Nanobody replacements against a bacterial polyketide cyclase / dehydrase

The target is a bacterial polyketide cyclase / dehydrase and lipid transport protein.

Target sequence: MPRMPRPGAVRDRHGLTLPRGERVLAWARAADGSVVAGSRDALHAAEPDGGTLRIAWEQVEAADWDQDTGVLRVSEVGAWGSARPEHAWTFEDTGRLLELVRERVTASVLFQRHVPVAGRRGLRVIARRAPSGAAPVQWVYEYDEGLDPDDPTVRASAAAALAQAREQLGEL

Starting nanobody, numbered sequentially along the chain: QVQLVESGGGLVQAGGSLRLSCAASGFTVEDVNMYWYRQAPGKEREWVAAIYKIGGMTEYADSVKGRFTISRDNAKNTVYLQMNSLKPEDTAVYYCYVRAINEYWGQGTQVTVSA

All structures and effects described here are computed predictions, not measurements.

What do G26A and N33T do, given that the binder's G26 backbone hydrogen-bonds to target Q168, and its N33 to the target's V109 backbone? Predicted affinity falls. The variant has no reliable pose, so neither replacement can be singled out.

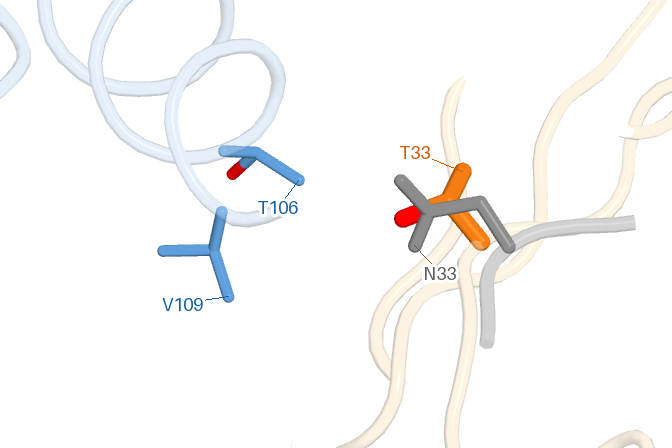
N33T beside target T106 and V109, with the old side chain gray, the new one orange and target residues blue. Throughout, dashed lines are the polar contacts of just the one model drawn; the discussion ignores those that don't recur across predictions.

What about V32W, which enlarges a valine resting against target F111? The variant ranks lower than the start. Its placement is uncertain, but tryptophan may be too bulky here.

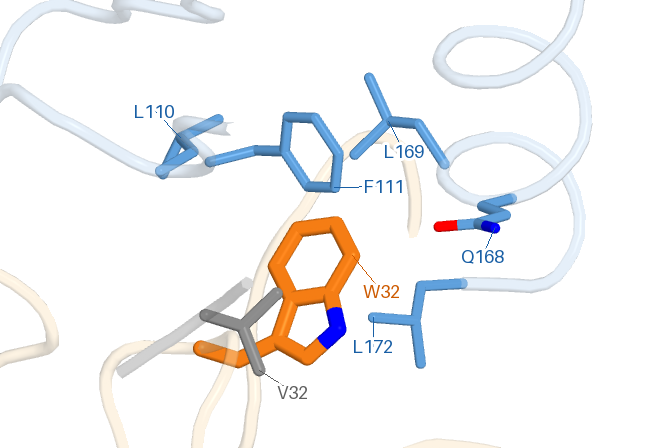
V32W near target F111, L169 and L172.

How do D31F and V98I fare, when binder D31 touches target F111, bonds to the Q112 backbone and salt-bridges R113, while binder V98 has no steady contact? The predicted effect is negative. Phenylalanine cannot form a salt bridge, but without a dependable pose the cause stays open.

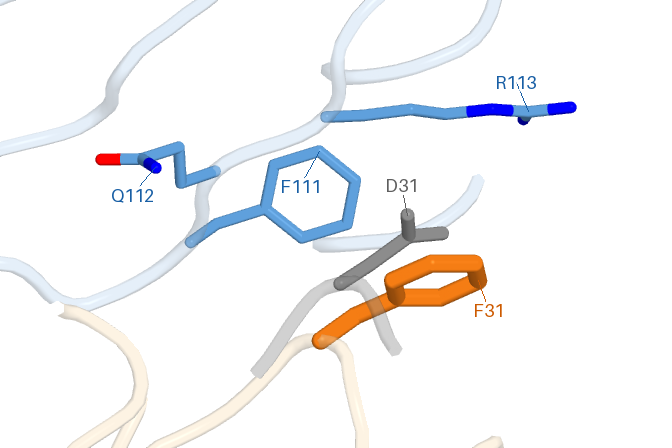
D31F beside target F111, Q112 and R113.

What follows from Y52F and A100L, at residues touching target T106 and L172 respectively? This is a poorer predicted binder, and the starting design stands. No trustworthy pose emerges to explain why.

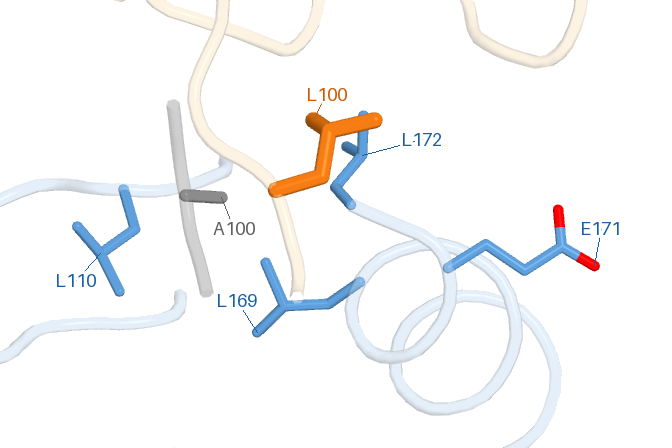
A100L, laid onto the earlier design's pose, near target L169 and L172.

What if K53L replaces the lysine lying against target Q112? Predicted affinity rises, making this the best design so far. Leucine keeps that contact and reaches target V109 and F111, although binder V32 loses F111. An uncharged side chain probably suits this partly hydrophobic patch better than lysine.

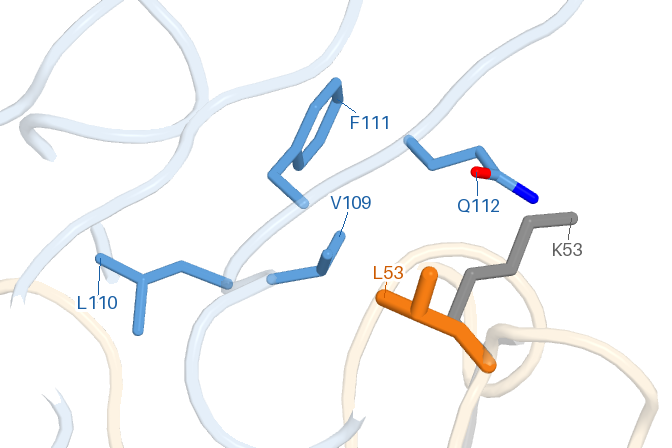
K53L beside target V109, F111 and Q112.

Does E30Q matter, at a glutamate with no steady target contact? The ranking hardly moves, and the replacement is not kept. Glutamine only grazes target Q112, suggesting a peripheral position.

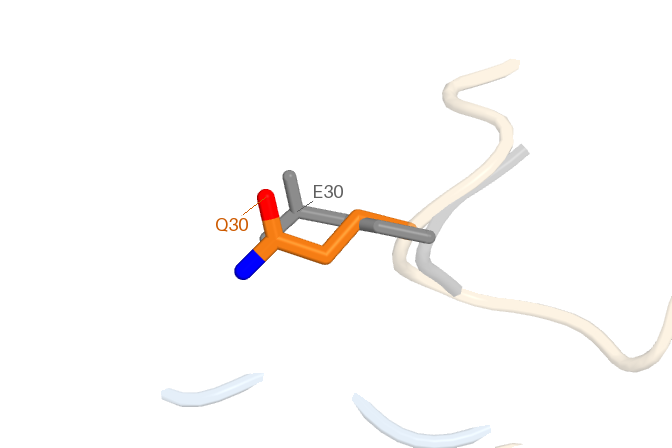
E30Q, with no target residue close enough to draw.

What of R99P and A100G, where binder R99 sits near the like-charged target R129, and binder A100 bonds through its backbone to R129 and touches target L169 and L172? Predicted affinity falls sharply, with no reliable pose. Proline restricts the backbone and glycine loosens it, so together they may distort CDR3, the third binding loop.

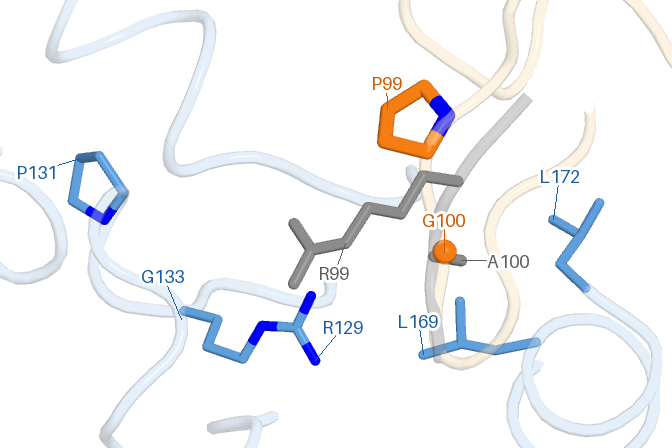
R99P and A100G near target R129, L169 and L172.

And G26L with A100W, replacing a glycine now just brushing target Q168 and that same alanine? The variant is less likely to bind, by the model. Leucine still only brushes Q168, while tryptophan keeps target R129 and L169 but loses L172. Backbone bonds from binder D31 to target Q112 and binder I101 to target L172 also vanish, perhaps because the added bulk displaces the loops.

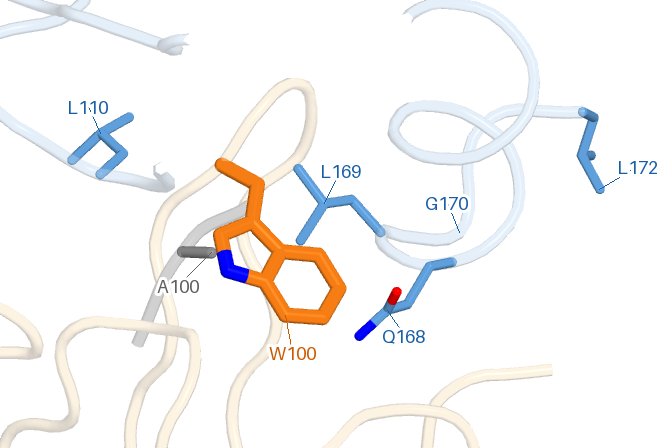
A100W near target L110, L169 and L172.

How do D31Y and I54R perform, replacing the aspartate paired with target R113 and an isoleucine against target T106 and V109? Predicted affinity is about level, and neither is kept. Tyrosine lies against target F111 and R113, hydrogen-bonds to R113 and retains the Q112 backbone bond. Arginine pairs with target E142 but approaches the positive R128, so gains and costs may cancel.

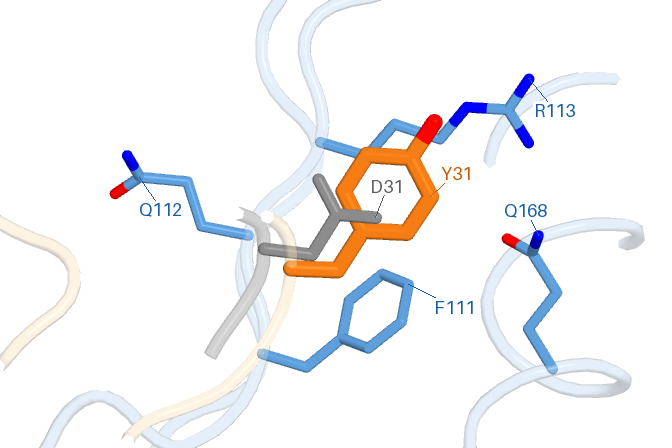
D31Y beside target F111, Q112 and R113.

What does N102Q do, where the asparagine touches target L172 and shares a backbone hydrogen bond with it? The predicted effect is neutral, so asparagine stays. Glutamine makes the same contacts, which probably depend little on side-chain length.

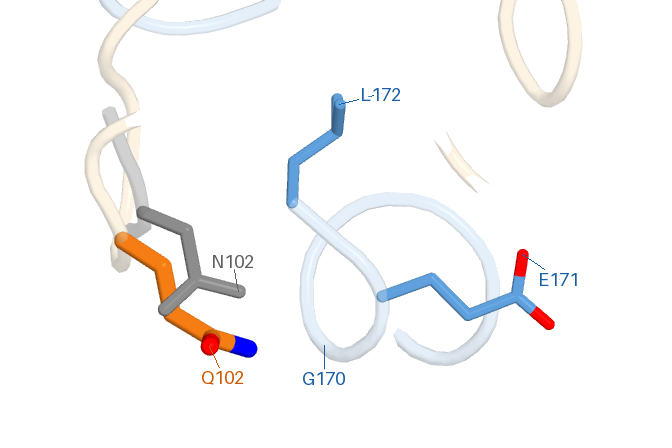
N102Q near target G170, E171 and L172.

What happens with E59M and A100L, replacing a glutamate against target E103 and the alanine against target L169 and L172? The variant ranks higher, and both carry forward. Methionine contacts target E99 and E103, and binder Y52 gains a hydrogen bond to E103. Leucine keeps target R129 and L169, though several binder contacts with L172 disappear. Relief of charge repulsion is a plausible reason, but neither replacement is tested alone.

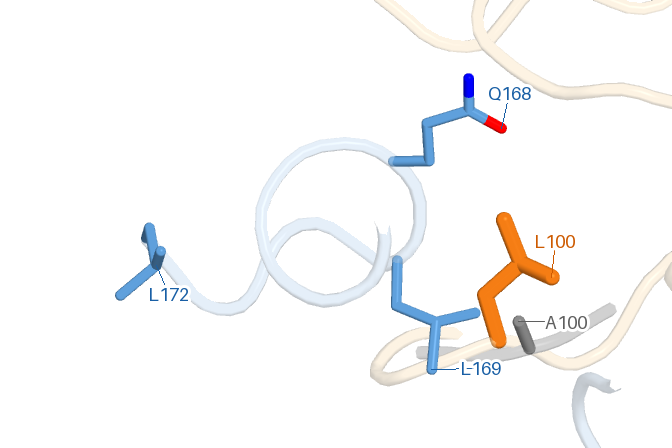
A100L near target Q168, L169 and L172.

What comes of D31Y with N33Q, changing the binder's partners for target R113 and the V109 backbone? This is a far poorer predicted binder. Both new residues hydrogen-bond to those same partners, but the pose shifts and binder L53 loses target V109. Since D31Y is tolerated alongside I54R, the longer glutamine is the likelier cause.

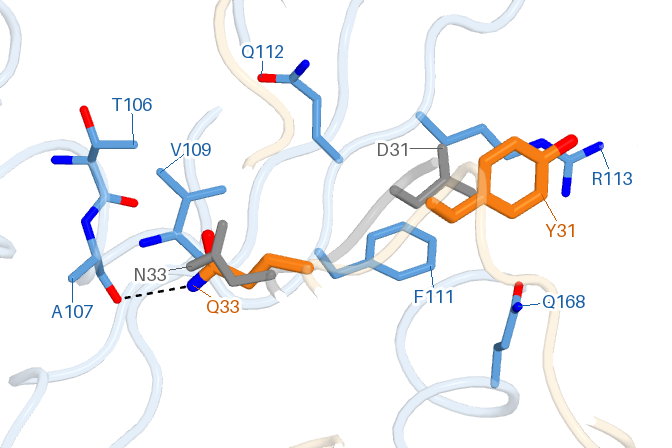
D31Y and N33Q near target V109, F111 and R113.

What about G26Q and I101W, where the glycine skims target Q168 and the isoleucine touches target V137, L169, G170 and E171? The predicted effect is positive, and both join the best design so far. The new residues keep the same partners, including backbone bonds from binder position 101 to target R129 and L169. Tryptophan may fill the space more fully, but the contacts do not explain the gain.

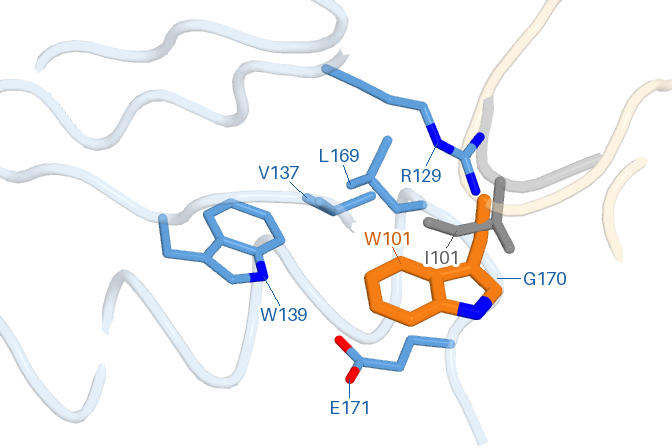
I101W among target R129, V137, W139 and L169.

How do M57Y and W101R fare, replacing a methionine against target R102 and E103 and that tryptophan? The variant ranks far lower and cannot be placed reliably. Arginine may be ill suited beside target R129 and the hydrophobic V137 and L169, though the tyrosine could also contribute.

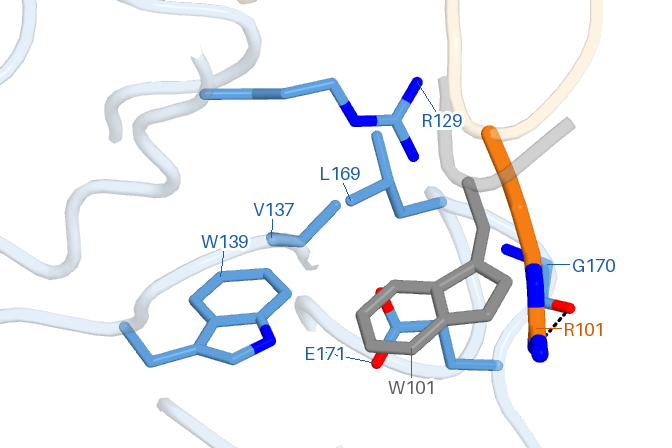
W101R among target R129, V137, W139 and L169.

What do Y52P and L53S bring, when the tyrosine contacts target E103, T106 and A107, and the leucine target V109, F111 and Q112? Predicted affinity rises greatly, and both are kept. Proline touches only T106, serine hydrogen-bonds to Q112, binder V32 regains target F111, and binder T28 bonds to target Q168. The smaller pair may let the loops settle more closely, though their shares cannot be separated.

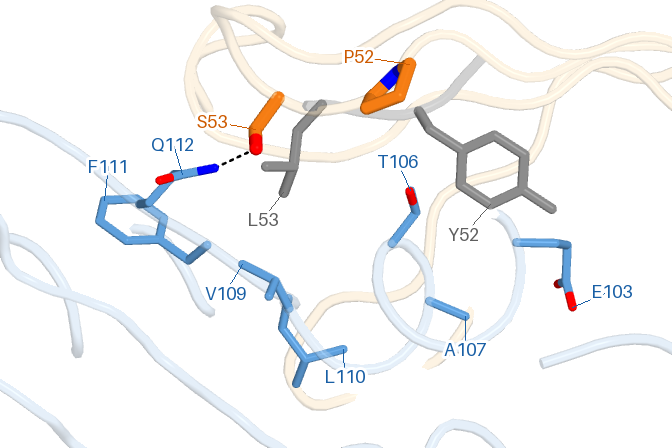
Y52P and L53S near target T106, F111 and Q112.

What if V32Y and L100F put aromatic rings in place of residues touching target F111 and L169 respectively? By the model, binding becomes much less likely. Tyrosine adds target L169 and L172 to its F111 contact, while phenylalanine moves to L172, losing L169 and the backbone bond to target R129. The rings may compete for the same space.

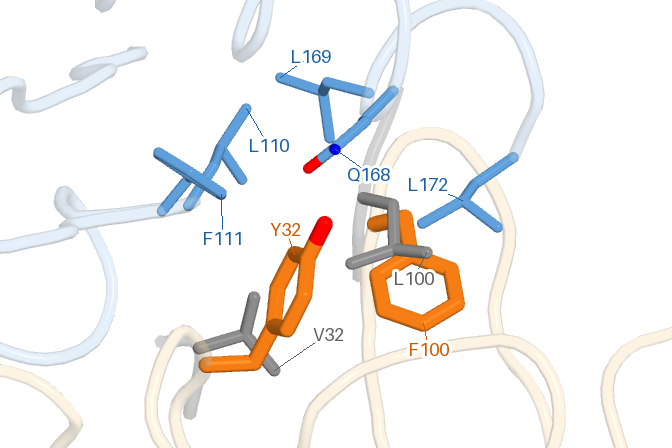
V32Y and L100F near target F111, L169 and L172.

What happens when Q26G and W101I restore the starting residues, replacing a glutamine grazing target Q168 and a tryptophan against target V137 and L169 through E171? The variant ranks about the same, so the best design so far stands. Glycine skims target L172, while isoleucine keeps target R129 and L169 and bonds to the L172 backbone. The earlier advantage of Q26 and W101 apparently depends on the surrounding design.

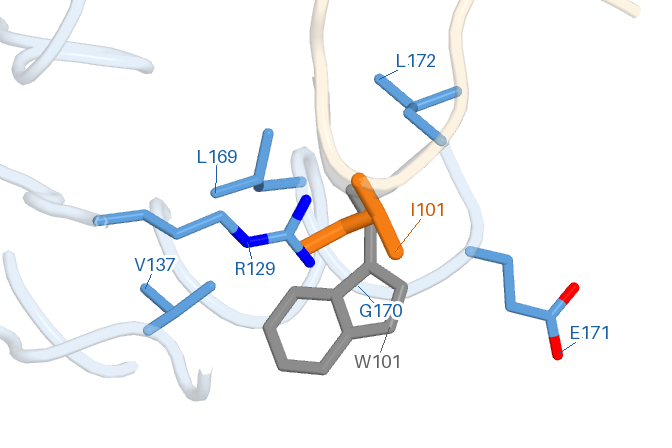
W101I near target R129, V137, L169 and L172.

Which design is best overall? It carries G26Q, Y52P, L53S, E59M, A100L and I101W, with serine standing where the start has K53, and it is a far better predicted binder than the start.

Its sequence: QVQLVESGGGLVQAGGSLRLSCAASQFTVEDVNMYWYRQAPGKEREWVAAIPSIGGMTMYADSVKGRFTISRDNAKNTVYLQMNSLKPEDTAVYYCYVRLWNEYWGQGTQVTVSA

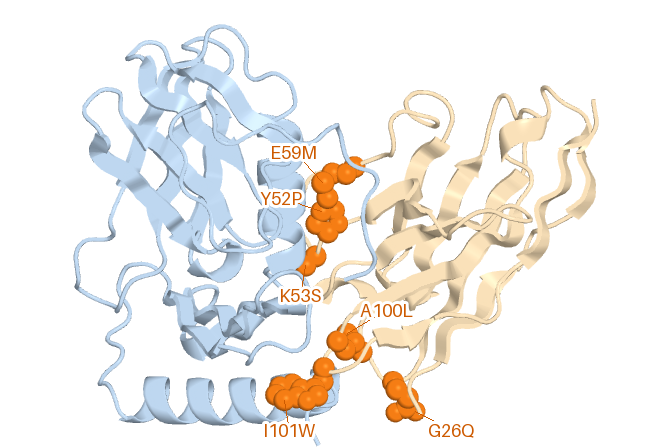
The whole final complex, with the target pale blue, the binder pale orange and side chains that differ from the start as orange spheres.

What does this target want from a binder? Along target V109 to R113, the predictions favor binder D31 for its salt bridge and backbone bond, a compact V32 against F111, and a short hydrogen-bonding N33. Tyrosine appears tolerable at binder position 31 in one pairing. Small, uncharged P52 and S53 together suit target T106 and Q112, and neutral M59 suits the acidic target E103.

In CDR3, the predictions favor binder R99 bonding to the target backbone at A130, P131 and G133, followed by hydrophobic residues at 100 and 101 that touch target L169 and keep their backbone bonds to target R129. Leucine serves at 100, and tryptophan or isoleucine at 101. The predictions disfavor aromatics at binder positions 32 and 100, replacing N33, proline with glycine at 99 and 100, and arginine at 101, though of these only V32W is tested alone.